Designing a minibinder against a RelE/ParE family toxin

The target is a type II toxin-antitoxin system RelE/ParE family toxin from Acidobacteriota: MTWPTDAPDLPKRYLTRSVANMAYLIEFADRAARDLEALYVEKNAAESQAASRWYNGLEEAVYALANYPRRCPVATEARKLRRELRHLLYGKKPHVYRVIYEVDESRQTVWVLTVRHGARRKLKAADVK

The starting binder has 94 residues: MSPEFEIFEASFLFHLRKALRAADFRSIFLPLEGEIVRVRIYEKLPDDRIGAIVNGEIKLDGSFRLEVEGALDPERERRARERVREIIEEVLAQ

Here is the predicted structure of the unmutated complex.
Amino acid sequence: MTWPTDAPDLPKRYLTRSVANMAYLIEFADRAARDLEALYVEKNAAESQAASRWYNGLEEAVYALANYPRRCPVATEARKLRRELRHLLYGKKPHVYRVIYEVDESRQTVWVLTVRHGARRKLKAADVK
Amino acid sequence: MSPEFEIFEASFLFHLRKALRAADFRSIFLPLEGEIVRVRIYEKLPDDRIGAIVNGEIKLDGSFRLEVEGALDPERERRARERVREIIEEVLAQ
Repeated sequence: MTWPTDAPDLPKRYLTRSVANMAYLIEFADRAARDLEALYVEKNAAESQAASRWYNGLEEAVYALANYPRRCPVATEARKLRRELRHLLYGKKPHVYRVIYEVDESRQTVWVLTVRHGARRKLKAADVK
Repeated sequence: MSPEFEIFEASFLFHLRKALRAADFRSIFLPLEGEIVRVRIYEKLPDDRIGAIVNGEIKLDGSFRLEVEGALDPERERRARERVREIIEEVLAQ
């Protein structure tokens, strides 16, 4: 099978930001960066293969938002906060996490605002600056 | 996937993200191809604009390669690539 290892469109597509494409940049707000660090420590990912795999899967799920970021549902808090906040669900019950993010079309950027346990209280404006 | 690689991957991603952010870069980690860590690194400019984009592939043995993804300024691309290389080398040395 000749895999598209010689598919020049992919390299050209990634090398030219002026070309219309569906890939978005991913940015992390300070809160989201701290949340990821806390999860790495809390899950003991440095010591556990299972925890490492879980953390790696979370990172991969966040990357997937670079393609078609509006496919995840709008968060239930979006209306009250007057922002089109979306959430990606990651993990399995009872430990499902919400990756809260916003799409900035003008910069073609996904802003990851916070990552939090699904059982936590509803979002407030301070959680998603 | 070997246990050693999975632990390496998580540790590398954790430390790299932290070091890159401190240097005004941002990073996102891509799906694996074999036992190769793949990362897309964005240079963050003033006013939250994006500069050079550097893609990296890093192996467990510490070897890596970087490829700059289209930018408007060759000198900025070269400097960003050099800075990212230094950061990756520092993280791998830990």

The site combines a target strand, L25 to F28, with a helical surface that includes E37, Y40, Q49, S52, N56, E59 and Y63. The binder meets it with its first helix and its strands. A structure prediction model's assessment of the interface supplies the effect of each substitution, so structures and outcomes alike are computed, not measured. Each variant is built on and compared with the incumbent, the best design so far.

1. Q: Could R40Q boost the binder's predicted affinity? A: No, binding is expected to stay level. R40, on the binder's second strand, has no consistent target partner, whereas Q40 touches target L15 and hydrogen bonds to its backbone. The binder shifts and adds contacts with target S48 and Y63, yet these bring no net gain, and R40 stays.

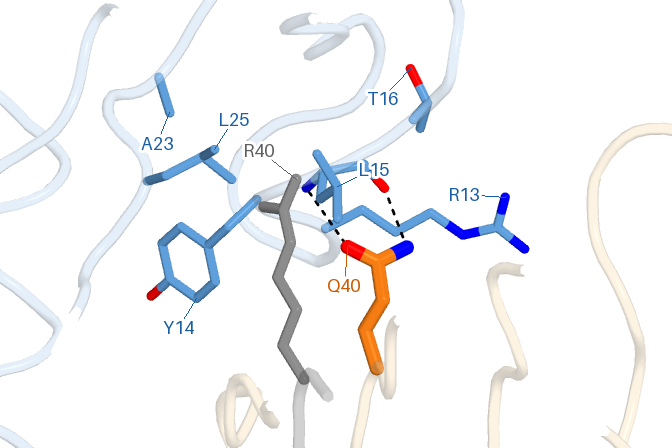
R40Q is shown near target L15, T16 and L25, with the old side chain gray, the new one orange and target residues blue. These views use one predicted model apiece and draw its polar contacts as dashes; some don't hold up in repeat predictions, and the text doesn't count them.

2. Q: Is predicted binding worse or better with A10I? A: Worse. A10, in the binder's first helix, rests against target S52, and with isoleucine the binder cannot be placed reliably. A branched side chain probably needs more room than this spot offers.

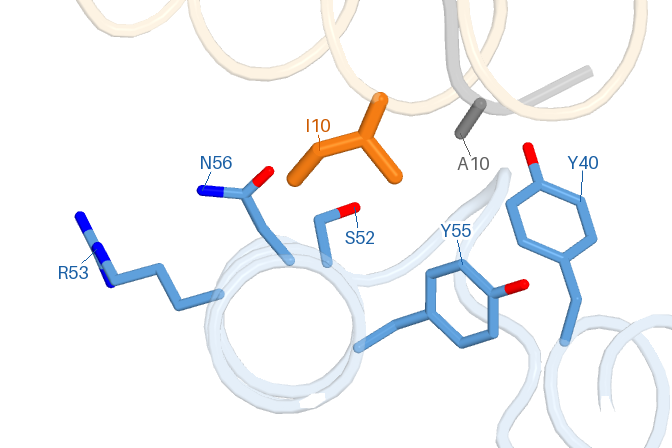
A10I is shown with target S52, Y55 and N56.

3. Q: Is the K44R variant predicted to be a stronger binder? A: No, it is expected to bind about as well. Either residue on the binder's second strand forms a salt bridge with target E27. Arginine also sits near the like charge of target R107, which may offset a hydrogen bond gained between binder R17 and target Y63 as the binder moves. K44 stays.

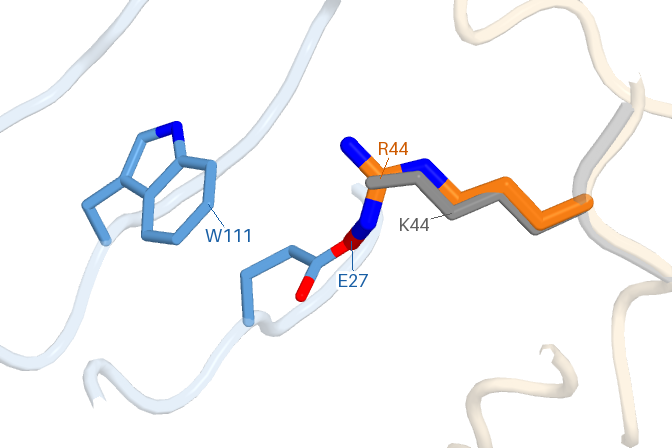
K44R is shown with target E27 and W111, the old binder laid onto the new pose.

4. Q: In modelled binding, is I7Y an improvement or a regression from the incumbent? A: A regression. I7, in the binder's first helix, lies against target Q49, and tyrosine leaves the docking uncertain. Its long aromatic side chain may fit poorly where a compact aliphatic one sits.

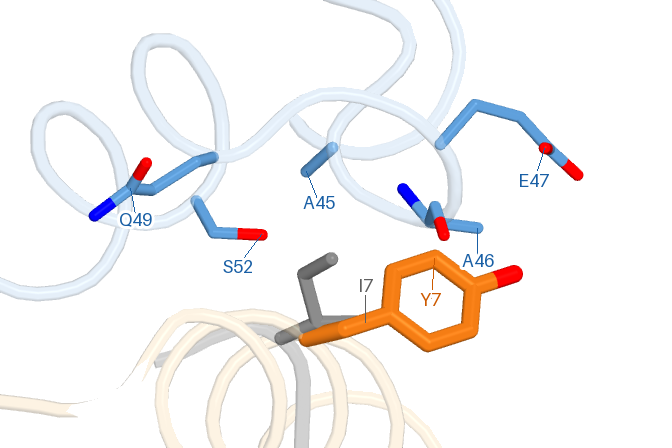
I7Y is laid onto the earlier design's pose, beside target A46, Q49 and S52.

5. Q: Could I7Q raise the predicted affinity? A: No, it is expected to reduce binding. Isoleucine's contact with target Q49 gives way to a complex too uncertain to interpret. Since slender, polar glutamine also loses ground, the position seems to need isoleucine's shape or hydrophobicity.

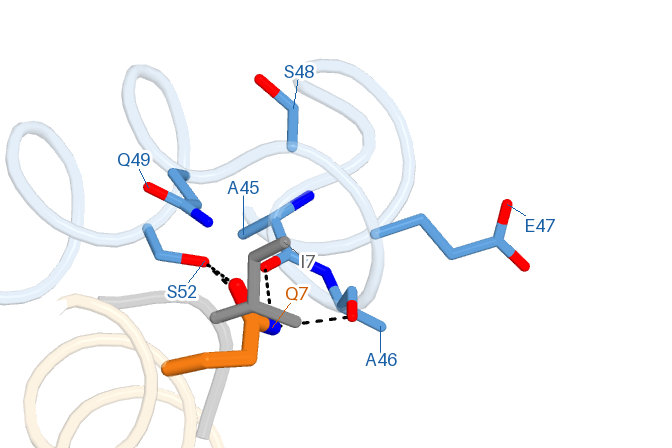
I7Q is shown with target A46, S48 and Q49.

6. Q: Is computed binding worse or better with L30Y? A: Worse. L30, in a binder loop, leans on the ring of target Y63. Tyrosine could in principle stack there, but no dependable arrangement emerges, perhaps because the loop cannot accommodate a rigid ring.

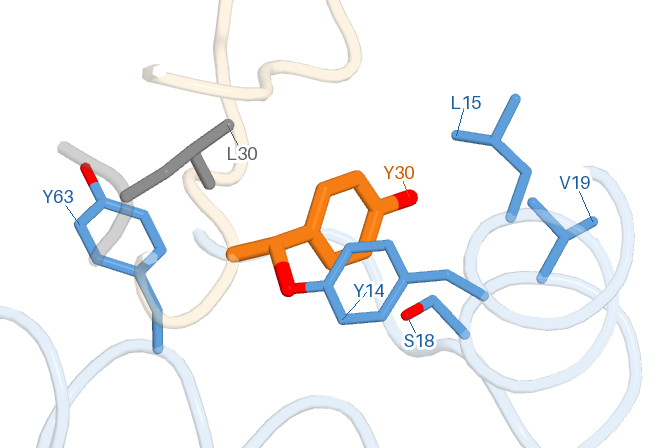
L30Y is shown with target Y14, L15 and Y63.

7. Q: Is the L30W variant modelled as a stronger binder? A: No, it is predicted to be weaker. Tryptophan offers more nonpolar surface than the leucine touching target Y63, yet the binder's placement is again unsettled. Both aromatic results suggest that fit matters more than bulk here.

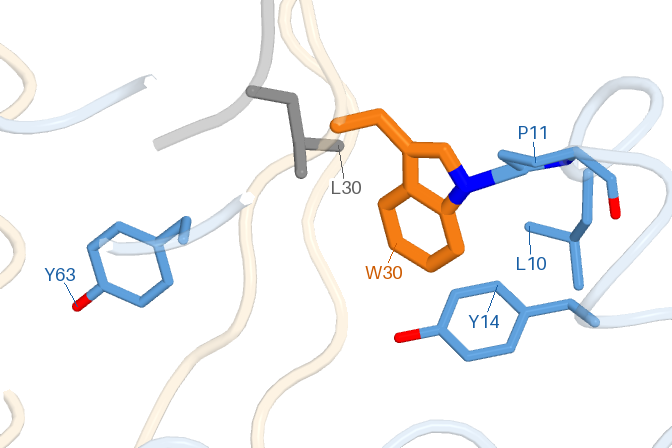
L30W is shown with target P11, Y14 and Y63.

8. Q: For predicted binding, is Y42F an improvement or a regression? A: A regression. Y42, on the binder's second strand, sits against target L25. Phenylalanine removes only the hydroxyl, yet no trustworthy complex results. That hydroxyl has no identified hydrogen bond to the target, so the contacts do not explain the loss.

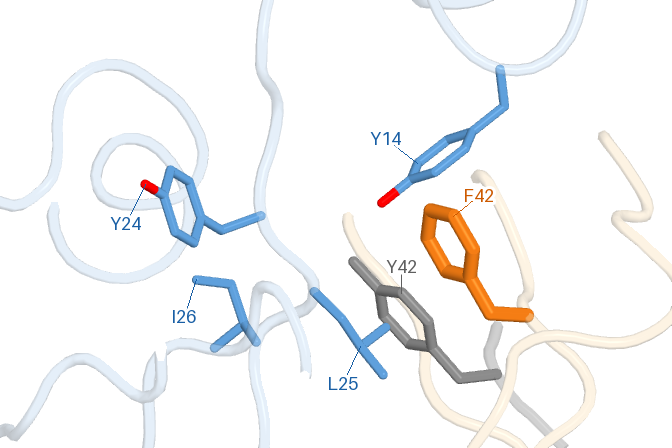
Y42F is shown with target Y24, L25 and I26.

9. Q: Could K44I strengthen predicted binding? A: No, it is expected to weaken it greatly. Isoleucine cannot make the salt bridge that binder K44 forms with target E27, and the docking becomes unreliable. Because arginine holds level here, positive charge is probably what counts.

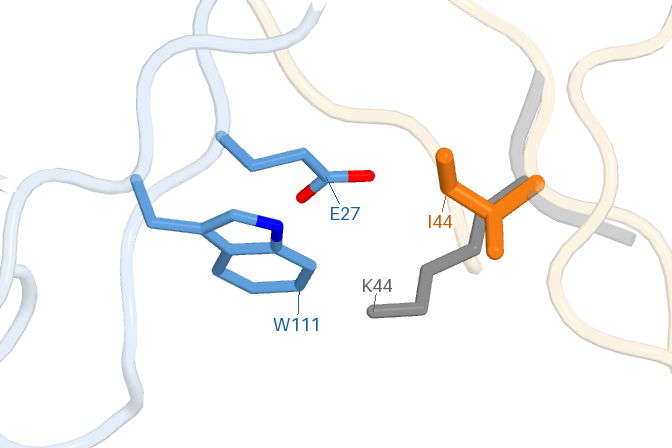
K44I is laid onto the earlier design's pose, beside target E27 and W111.

10. Q: Is modelled binding worse or better with S11H/G70N? A: Far better, and this variant becomes the incumbent. S11, in the binder's first helix, only grazes target Y40, while H11 brushes both Y40 and A46. Binder loop position 70 has no lasting target contact before or after. The binder resettles so that its I7 also reaches target A46 and S48. Snugger seating of the helix may explain the gain, but neither substitution is tested alone, so neither can take the credit.

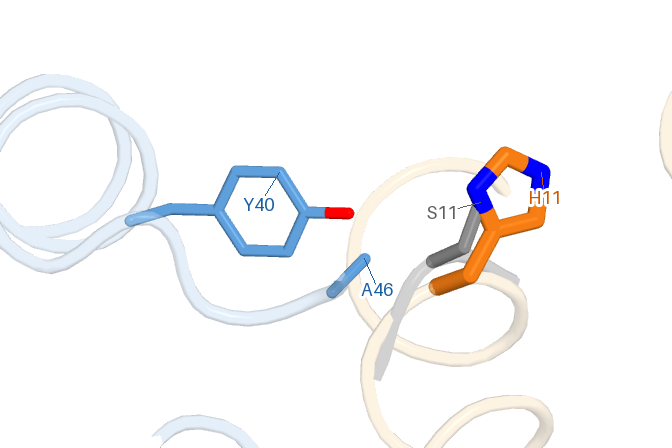
S11H is shown with target Y40 and A46.

11. Q: Is the A10S variant expected to bind more strongly? A: No, it is predicted to be far weaker. Binder A10 touches target S52 and makes a backbone hydrogen bond with N56; serine keeps only the S52 contact. As the binder moves, its E6 loses target Q49 and its I7 loses target A46. Together with A10I, this suggests that even a little extra size unseats the helix.

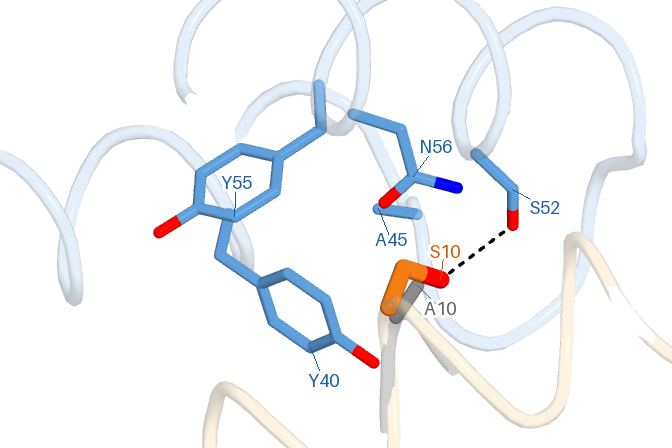
A10S is shown with target Y40, S52 and N56.

12. Q: In computed binding, is R21Y/N70S an improvement or a regression? A: A large regression. R21, in the binder's first helix, forms a salt bridge with target D30, touches F28 and A33, and hydrogen bonds to the F28 backbone. Tyrosine keeps that backbone bond and adds a hydrogen bond to target E27, but gives up the salt bridge. Binder S70 skims target T16, where N70 has no partner. In the altered pose, binder I28 also trades target I26 and Y63 for A66. The lost charge pair is a plausible cause, though the substitutions cannot be separated.

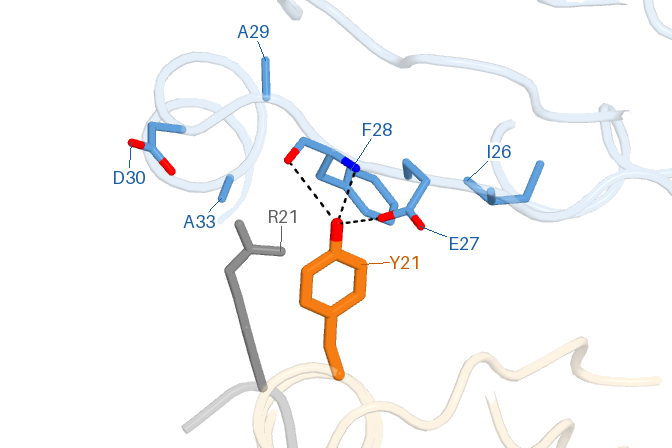
R21Y is shown with target E27, F28, D30 and A33.

13. Q: Could A10E/Y42V boost the modelled affinity? A: No, binding is predicted to fall sharply. Binder A10 meets target S52 and N56, and binder Y42 covers target L25; the variant has no credible docking. Glutamate may crowd the helix and valine may fall short of L25, so either or both could be responsible.

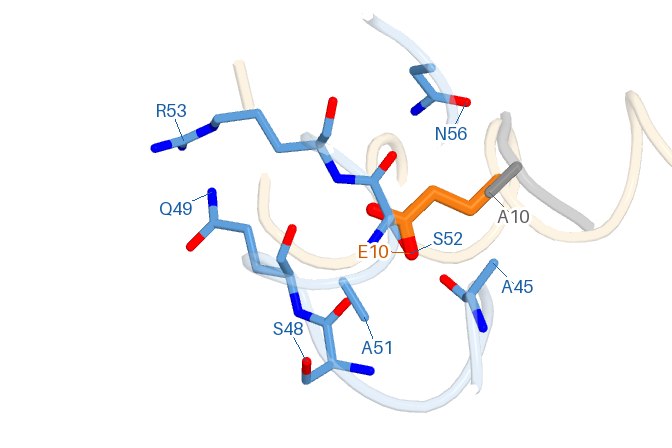
A10E is laid onto the earlier design's pose, beside target S52, R53 and N56.

14. Q: Is predicted binding worse or better with P3F? A: Far worse. P3, at the start of the binder's first helix, nestles against target Q49, whereas phenylalanine finds no stable contact. The binder shifts, its E6 losing Q49 and its I7 losing target S48. Proline suits the first turn of a helix and may hold these neighbours in position.

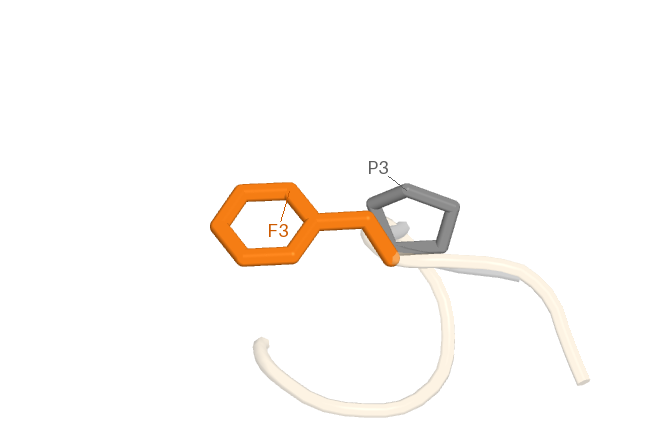
P3F is shown with no target residue close enough to be drawn.

15. Q: Is the I7F/F29W variant predicted to be a stronger binder? A: No, it is modelled as much weaker. Binder F7 keeps target A46 but exchanges S48 and Q49 for E47 and S52. On the binder's first strand, F29 touches target Y63, while W29 meets E60 instead. Binder E6 also stops resting against Q49 in the changed pose. The I7Y result makes a ring at position 7 suspect, but tryptophan may contribute too.

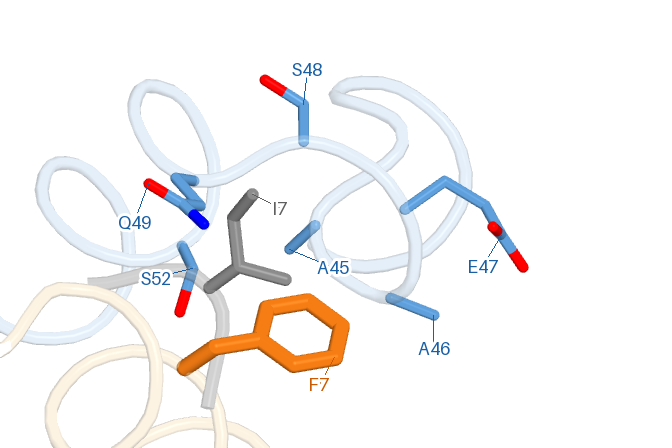
I7F is shown with target A46, E47, Q49 and S52.

16. Q: In predicted binding, is F29S an improvement or a regression? A: An improvement, and it joins S11H/G70N in the incumbent. Serine retains phenylalanine's contact with target Y63, and binder R17 now lies against that tyrosine too. The smaller side chain may leave room for R17 and Y63 to come together.

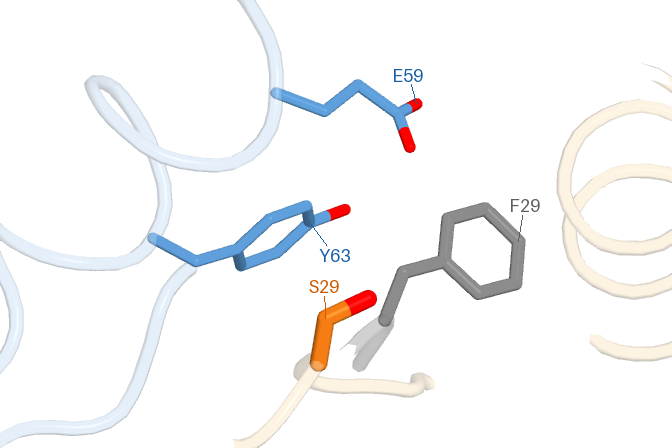
F29S is shown with target E59 and Y63.

17. Q: Could I28N raise the computed affinity? A: Yes, it is expected to boost binding, and it is carried forward. I28, on the binder's first strand, touches target M22, L25 and Y63. Asparagine lies against L25, I26 and Y63 and hydrogen bonds to the backbone of target Y24 and I26, which isoleucine's side chain cannot do. The binder shifts, losing contacts from its R21 to target A33 and its R40 to target M22, along with the salt bridge from its D48 to target R107. Pairing an amide with the target's backbone apparently outweighs those losses.

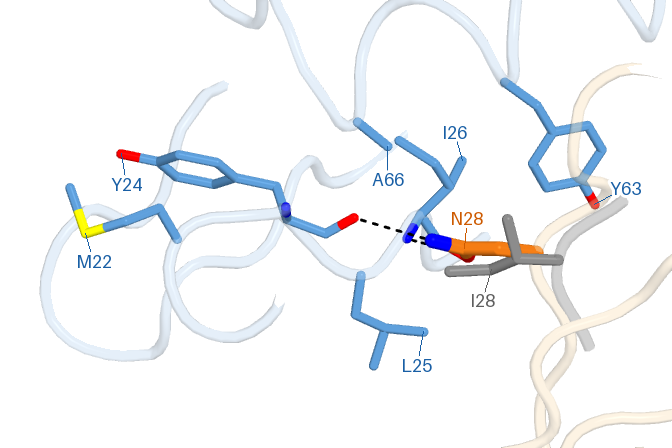
I28N is shown with target Y24, L25, I26 and Y63.

The best design overall carries S11H/I28N/F29S/G70N and is predicted to bind far better than the start, with a confidently modelled interface: MSPEFEIFEAHFLFHLRKALRAADFRSNSLPLEGEIVRVRIYEKLPDDRIGAIVNGEIKLDGSFRLEVENALDPERERRARERVREIIEEVLAQ

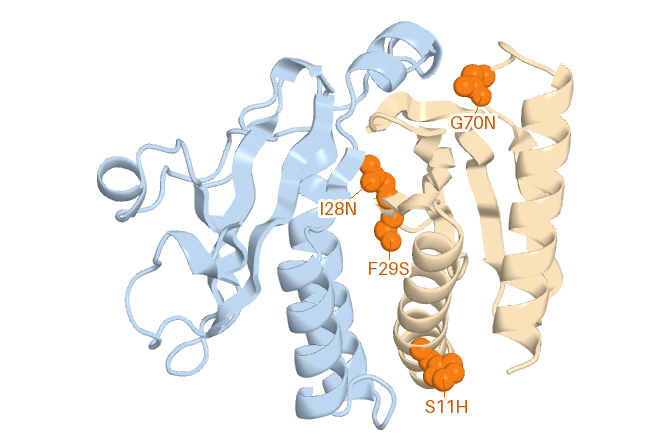
The whole final complex is shown with the target pale blue, the binder pale orange and the side chains that differ from the start as orange spheres.

What does this target want from a binder? The predictions favor a helix seated closely against target A46, Q49, S52 and N56, with proline at binder position 3, isoleucine at 7 and alanine at 10. Along that helix, binder E6 and E9 supply hydrogen bonds and F14 lies against target E37 and Y40. Binder H11 and N70 are favored as a pair, their separate roles unresolved.

The target's acidic residues are met by positive charges: binder R17 with E59, K18 with E37, R21 with D30, and R26 and K44 with E27. Only at position 44 is that need tested alone, and there lysine or arginine serves. Around target L25 and Y63, the predictions favor tyrosine at binder position 42, a backbone-bonding asparagine at 28 and a small serine at 29. They argue against enlarging binder A10, making I7 polar, removing the charge at 44, or placing aromatic rings at 3, 7 or 30.